User: The target is a type II toxin-antitoxin system PemK/MazF family toxin from a Campylobacteraceae bacterium.

Target sequence: MKRIEQGDIYLVNFGRKYNSEIGKIRPAVIVQHDMLNRTLPHVRYKGVLVVPLTTDDVITEYKITVSKRENLHKDSFIIANWICTIDYTHILFEKGRLTKLRAQEIEELKKRICALM

Starting nanobody, numbered sequentially along the chain: QVQLVESGGGPVEAGGSLRLSCAASGRTSSIEEMAWFRQAPGKEREFLSVLNFAVPWTSIADSVKGRFTMSRDPAKITVYLQMNGLKPEDTAVYYCAAGREANYSDEPRPDEFDDWGQGTQVTVSS

Expert: Every structure and binding effect here is computed, not measured.

User: Rate leucine in place of the binder's Phe53, proline in place of Val55 and serine in place of Ala102.

Expert: Phe53 grazes the target's His73 and Lys74, Val55 rests on its Leu11 and Leu98, and Ala102 has no steady contact. The predicted effect is harmful. The variant cannot be placed confidently, so no new contacts can be read. Proline may distort CDR2. The starting design stays.

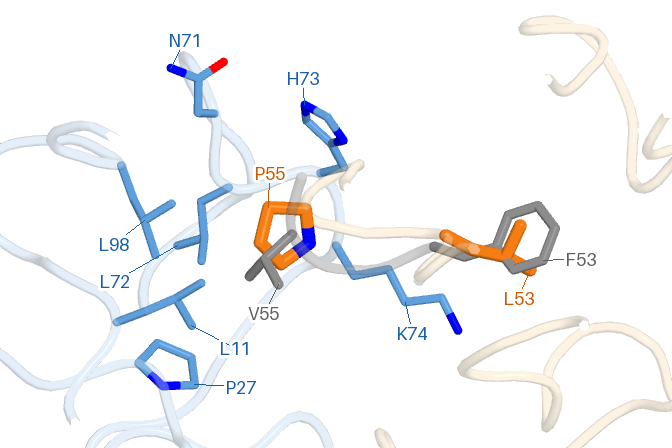
Proline in place of Val55 and leucine in place of Phe53, overlaid on the earlier pose near the target's Leu11, His73 and Leu98, with old side chains gray, new ones orange and target residues blue. Dashes in these pictures mark polar contacts in a single prediction; some don't hold up in repeat predictions, and the text doesn't count them.

User: How would the binder fare with aspartate in place of Ala54, isoleucine in place of Pro56 and leucine in place of Glu101?

Expert: Ala54 makes a backbone hydrogen bond with the target's His73 and touches its Lys74. Pro56 lies against the target's Asn71 and His73, and Glu101 brushes its Lys17. Binding is predicted to be worse, with no reliable pose. Changing two CDR2 contact residues may unsettle that loop.

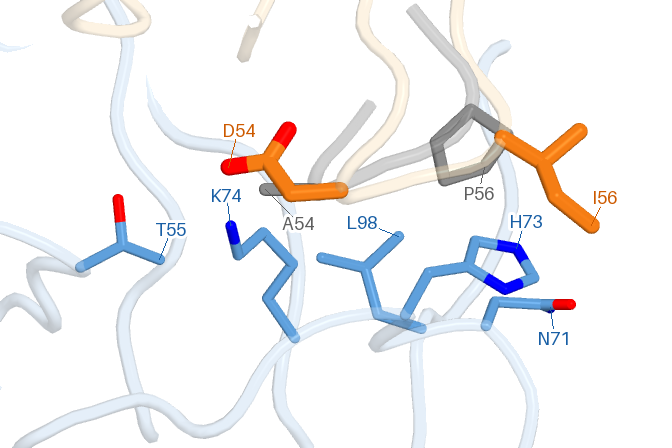
Aspartate in place of Ala54 and isoleucine in place of Pro56, by the target's Asn71, His73 and Lys74.

User: Would ordering aspartate in place of both Ile31 and Glu32 give me a better binder?

Expert: In CDR1, Ile31's backbone hydrogen-bonds to the target's Lys74, while Glu32 touches and hydrogen-bonds to its Thr55. Yes, the prediction is a better binder. Those contacts persist, and Asp32 adds a salt bridge to Lys74. That charge pairing may help, though neither mutation is tested alone. Both carry forward.

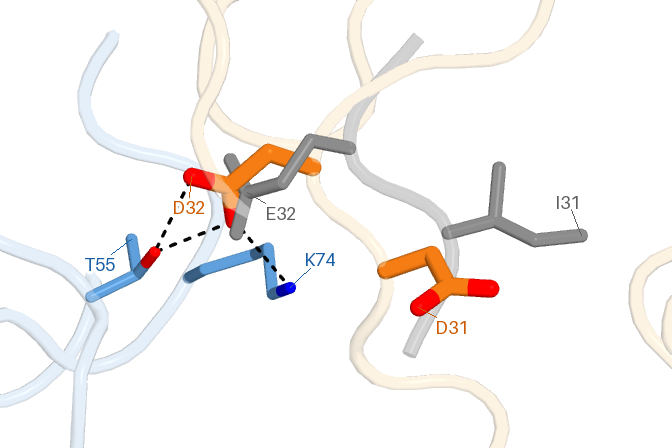
Aspartate in place of Ile31 and Glu32, by the target's Thr55 and Lys74.

User: Would phenylalanine in place of Val55, alanine in place of Tyr104 and tyrosine in place of Asp106 make binding worse or better?

Expert: Val55 now touches the target's Leu98. In CDR3, Tyr104 covers the target's Leu11, Ile25, Arg26 and Pro27, and Asp106 forms a salt bridge with its Lys95. Better, by prediction. Phe55 takes over Leu11 and Pro27, Ala104 bonds backbone to backbone with Ile25, and Tyr106 leans on Ile25. The binder's Pro56 also reaches Leu98, and its Asn103 reaches Arg26. Shrinking residue 104 plausibly lets CDR3 settle closer while phenylalanine fills the vacated hydrophobic patch. All three join the best design so far.

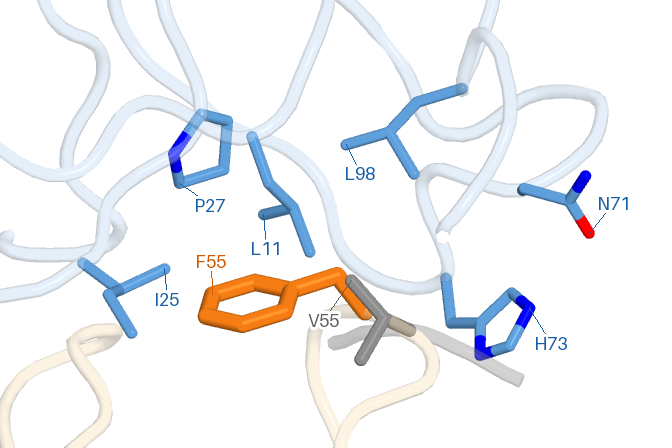
Phenylalanine in place of Val55, by the target's Leu11, Pro27 and Leu98.

User: Are tryptophan in place of Phe55 and phenylalanine in place of Ser105 tolerated without loss of affinity?

Expert: Phe55 sits on the target's Leu11 and Pro27, and Ser105 skims its Lys24. No, predicted affinity falls sharply. Trp55 leaves Leu11 to lie against the target's Arg26, Pro27, Thr54, Thr55 and Leu72, hydrogen-bonding to its Ser76. Phe105 meets the target's Arg16 and Lys24, while the binder's Asp32 and Asn103 lose some packing. Tryptophan may be too large for the Leu11 site, however much it touches elsewhere.

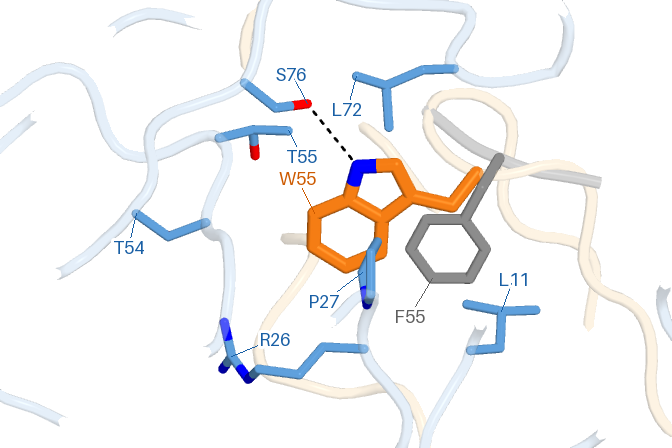
Tryptophan in place of Phe55, by the target's Leu11, Pro27 and Ser76.

User: How do you rate asparagine in place of Asp31 with leucine in place of Ala54?

Expert: Asp31's backbone bonds to the target's Lys74, and Ala54 touches that lysine while bonding to the target's His73. The pair is predicted to be very harmful. Both bonds survive, Leu54 adds the target's Thr55 and Leu72, and the binder's Ser105 gains a hydrogen bond to the target's Lys24. However, the binder's Asp32 stops packing against Thr55. Leucine may crowd this corner, but the contacts hardly explain so large a drop.

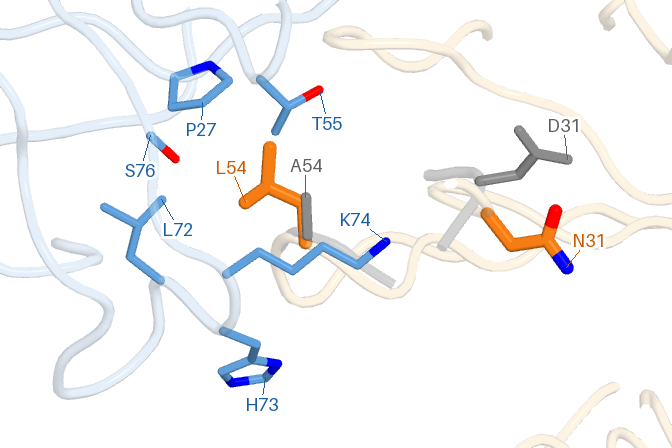
Leucine in place of Ala54 and asparagine in place of Asp31, by the target's Thr55, Leu72 and Lys74.

User: With glycine in place of Ala54 and glutamine in place of Pro56, how does it compare with the best design so far?

Expert: Ala54 holds the target's His73 and Lys74, and Pro56 meets its Asn71 and Leu98. Predicted binding is far worse, and no dependable pose emerges. Both mutations add backbone freedom, which could cost CDR2 its shape.

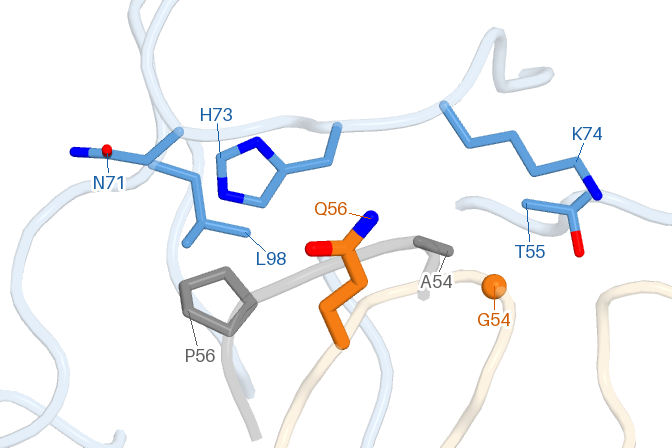
Glycine in place of Ala54 and glutamine in place of Pro56, by the target's Asn71, His73 and Leu98.

User: Would I get a better binder with asparagine in place of Ala54, tryptophan in place of Pro56 and glutamine in place of Ser105?

Expert: Ala54 and Pro56 have those same contacts, and Ser105 only brushes the target's Lys24. No, expect a much worse binder, again with uncertain placement. Since both smaller and larger replacements have fared poorly, the alanine and proline may supply a particular loop geometry.

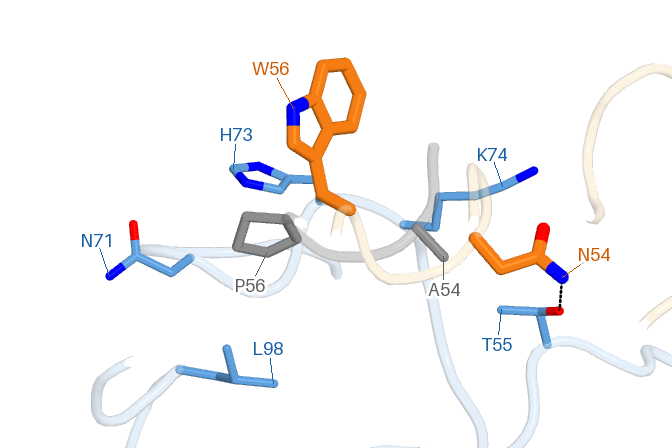
Asparagine in place of Ala54 and tryptophan in place of Pro56, by the target's Asn71, His73 and Lys74.

User: Hypothetically, would methionine in place of Ala104 and aspartate in place of Tyr106 hurt or help?

Expert: Both residues engage the target's Ile25, Ala104 through its backbone and Tyr106 by packing. They are predicted to hurt binding badly. Met104 keeps the bond and presses against Ile25, while Asp106 makes a backbone bond with the target's Gly23. The binder's Phe55 shifts from the target's Leu11 toward its Thr55 and Leu72. Asp32 gains packing on the target's Lys74, but Asp31 loses its bond there and Asn103 leaves the target's Arg26. Methionine may be competing with Phe55 for space.

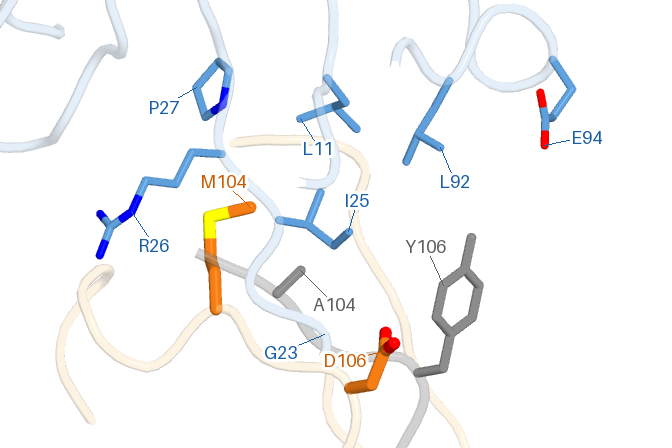
Methionine in place of Ala104 and aspartate in place of Tyr106, by the target's Leu11, Gly23 and Ile25.

User: Does affinity survive isoleucine in place of Asp31 and threonine in place of Pro56?

Expert: Asp31 offers its backbone to the target's Lys74, and Pro56 nestles against its Asn71 and Leu98. No, much of the predicted affinity is lost, and the pose is unresolved. Isoleucine made the same backbone bond in the starting design, so losing proline is the likelier cause.

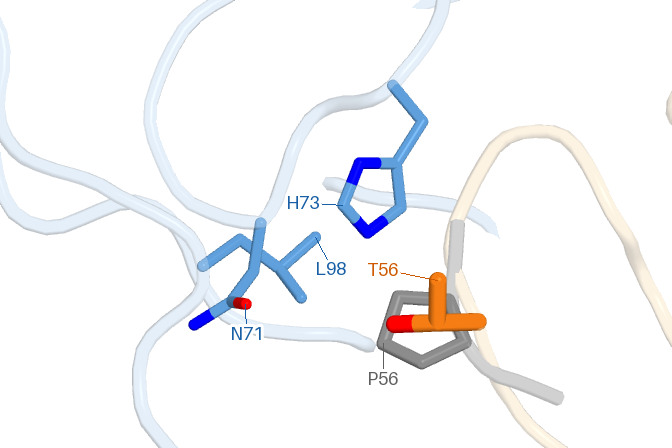
Threonine in place of Pro56, by the target's Asn71, His73 and Leu98.

User: Rate aspartate in place of Trp57 together with valine in place of Ala104.

Expert: Trp57 lies on the target's Ile25 and Lys95, and Ala104 bonds to the backbone of that Ile25. Very harmful, according to the prediction, with no trustworthy pose. Aspartate would trade a broad ring for a charge beside a hydrophobic residue, and branched valine may hinder CDR3's approach.

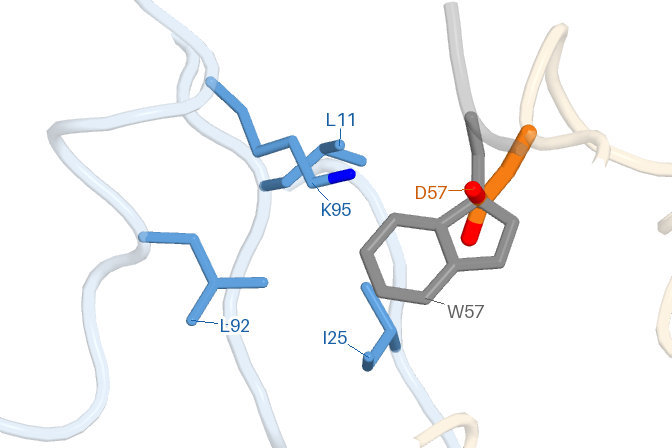
Aspartate in place of Trp57, by the target's Ile25 and Lys95.

User: How would it fare carrying isoleucine in place of Asp31 and tyrosine in place of Asn103?

Expert: Asp31 has its backbone bond to the target's Lys74, and Asn103 touches its Lys24 and Arg26. It is predicted to bind better than the best design so far. Ile31 keeps the bond, and Tyr103 extends the packing to the target's Lys17, although the binder's Asp32 no longer packs against the target's Thr55. An aromatic ring suits long, positively charged side chains, which may explain the gain, though tyrosine is not tested alone. Both mutations are kept.

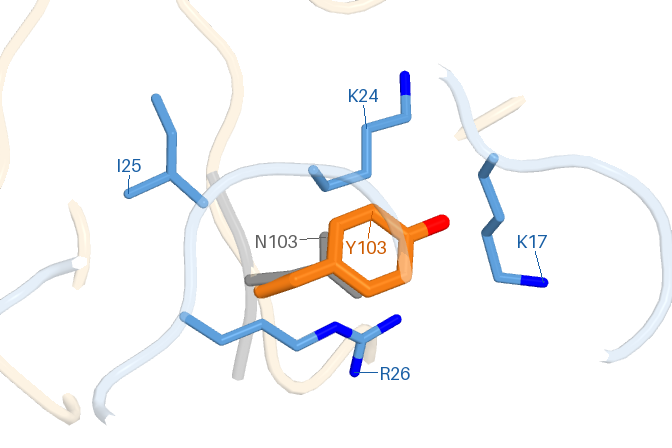
Tyrosine in place of Asn103, by the target's Lys17, Lys24 and Arg26.

User: Would ordering tyrosine in place of Trp57, serine in place of Tyr103 and phenylalanine in place of Ala104 improve on that?

Expert: Trp57 covers the target's Ile25 and Lys95, Tyr103 spans its Lys17, Lys24 and Arg26, and Ala104 now both touches and bonds to Ile25. No, the modelled binding is far weaker. Tyr57 keeps its partners and adds the target's Leu11, but Ser103 reaches only Arg26, and Phe104 retains just the backbone bond. Thinner CDR3 packing is a plausible cause.

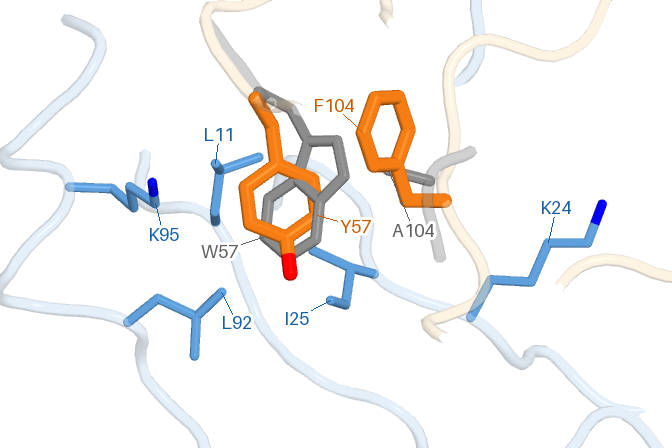
Tyrosine in place of Trp57 and phenylalanine in place of Ala104, by the target's Leu11, Ile25 and Lys95.

User: Is it worse or better with tyrosine in place of Asp32, tryptophan in place of Ala104 and serine in place of Tyr106?

Expert: Asp32 hydrogen-bonds to the target's Thr55 and pairs with its Lys74, while Ala104 and Tyr106 meet its Ile25. Much worse, in the prediction, and without a credible pose. The missing charge, the bulk at 104 and the lost ring at 106 could each contribute.

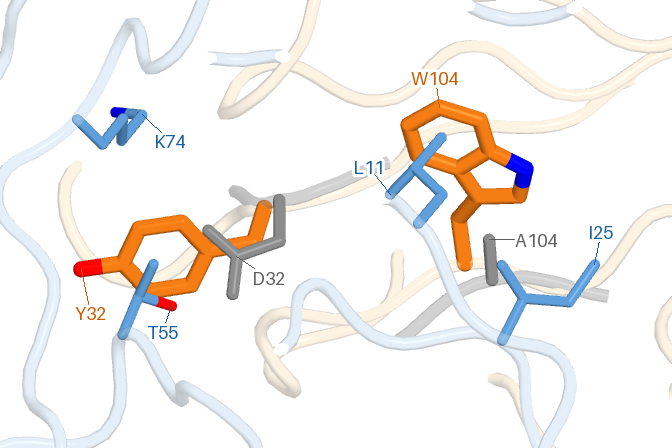
Tryptophan in place of Ala104 and tyrosine in place of Asp32, by the target's Ile25, Thr55 and Lys74.

User: Can the binder tolerate methionine in place of Ser29 and proline in place of Tyr106?

Expert: Ser29's backbone bonds to the target's Lys74, and Tyr106 rests on its Ile25. No, computed affinity drops steeply. Met29 and Pro106 preserve both interactions, so the contacts leave this unexplained. Proline might strain CDR3.

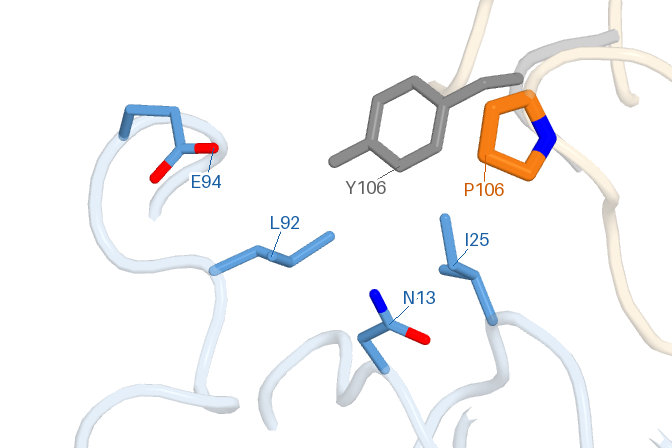
Proline in place of Tyr106, by the target's Asn13, Ile25 and Leu92.

User: What rating goes to glycine in place of Phe53, tryptophan in place of Tyr103 and asparagine in place of Ser105?

Expert: Phe53 grazes the target's His73 and Lys74, Tyr103 lies along its Lys17, Lys24 and Arg26, and Ser105 skims Lys24. They are expected to harm binding severely. Gly53 and Asn105 remain marginal contacts, while Trp103 exchanges Lys17 for the target's Phe14. The larger ring may fit less well, or glycine may loosen CDR2.

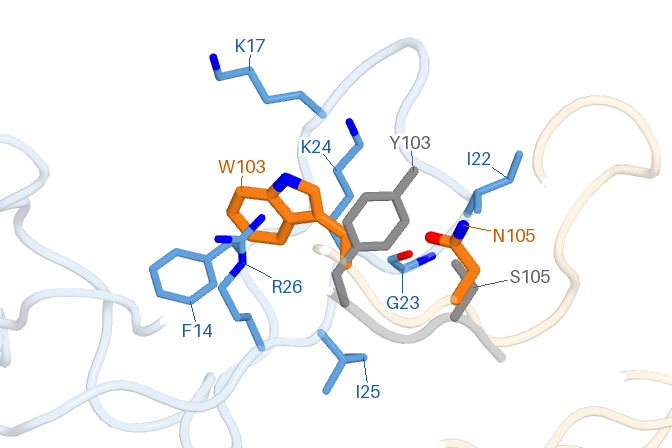
Tryptophan in place of Tyr103 and asparagine in place of Ser105, by the target's Phe14, Lys17 and Lys24.

User: Where would glutamate in place of Asp32 and glycine in place of Ala102 leave the binder?

Expert: Asp32 engages the target's Thr55 and Lys74, and Ala102 now sits against its Thr54 and Thr55. Predicted binding is about on par with the best design so far, which stays. Glu32 keeps both the hydrogen bond and the salt bridge, suggesting that either acid serves. Gly102 only brushes Thr55, and the binder's Pro56 slips off the target's His73, apparently at little cost.

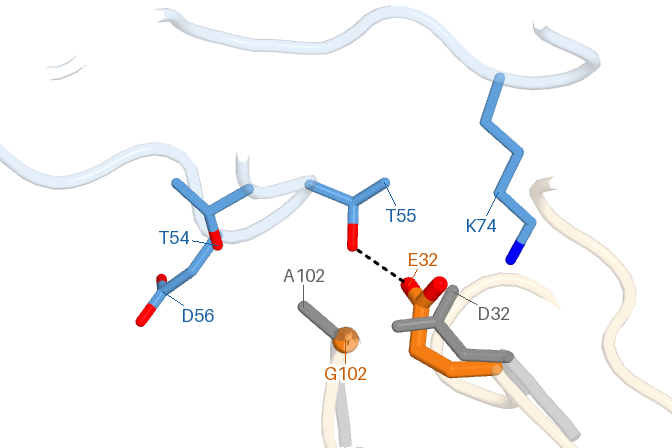
Glutamate in place of Asp32 and glycine in place of Ala102, by the target's Thr54, Thr55 and Lys74.

User: Would isoleucine in place of Trp57 and glutamine in place of Ser105 get me a better binder?

Expert: Trp57 spans the target's Ile25 and Lys95, and Ser105 lightly touches its Lys24. No, a far poorer binder is predicted, with no settled pose. Hydrophobicity alone may not replace tryptophan's flat surface, though glutamine could share the blame.

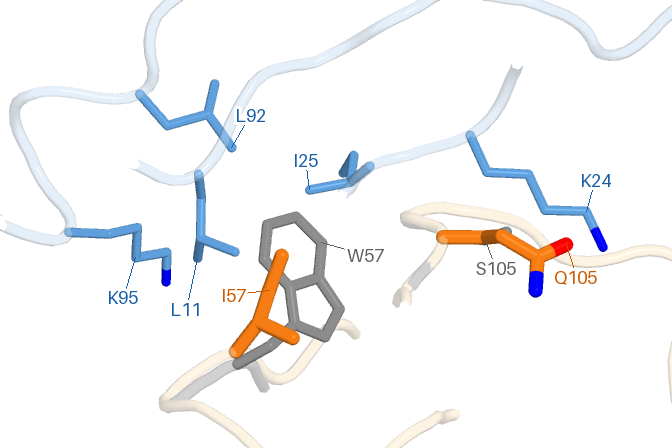
Isoleucine in place of Trp57 and glutamine in place of Ser105, by the target's Lys24, Ile25 and Lys95.

User: Which design is best overall?

Expert: The one carrying Asp32, Phe55, Tyr103, Ala104 and Tyr106. It has a confidently modelled interface and is predicted to bind far better than the start.

Final sequence: QVQLVESGGGPVEAGGSLRLSCAASGRTSSIDEMAWFRQAPGKEREFLSVLNFAFPWTSIADSVKGRFTMSRDPAKITVYLQMNGLKPEDTAVYYCAAGREAYASYEPRPDEFDDWGQGTQVTVSS

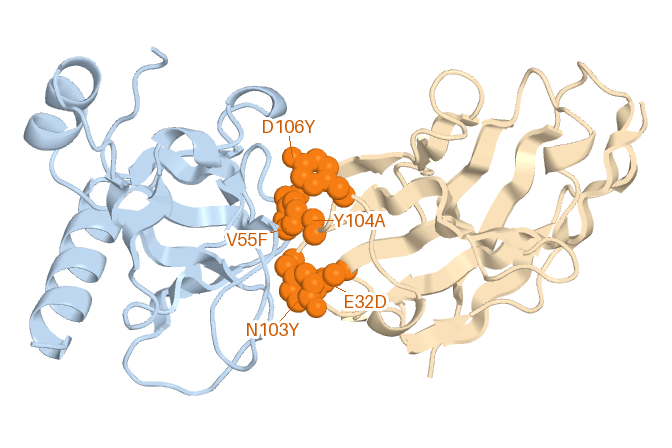
The final complex, with the target pale blue, the binder pale orange and side chains that differ from the start as orange spheres.

User: What does this target want from a binder?

Expert: The predictions favor hydrophobic cover over the target's Leu11, Ile25 and Pro27, supplied by the binder's Phe55, Trp57 and Tyr106, with a small Ala104 bonding to Ile25's backbone. The binder's Ala54 and Pro56 fit the target's loop from Asn71 to Lys74. An acid at binder position 32 suits the target's Thr55 and Lys74, while positions 29 and 31 hold that lysine through their backbones. Tyrosine at 103 suits the target's Lys17, Lys24 and Arg26, and the binder's Glu112 adds a salt bridge to Lys24.

Since mutations always come in groups, the warnings are inferences. The predictions argue against replacing Ala54, Pro56, Trp57 or Tyr106, enlarging Ala104 or Ser105, and putting tryptophan at 55 or 103.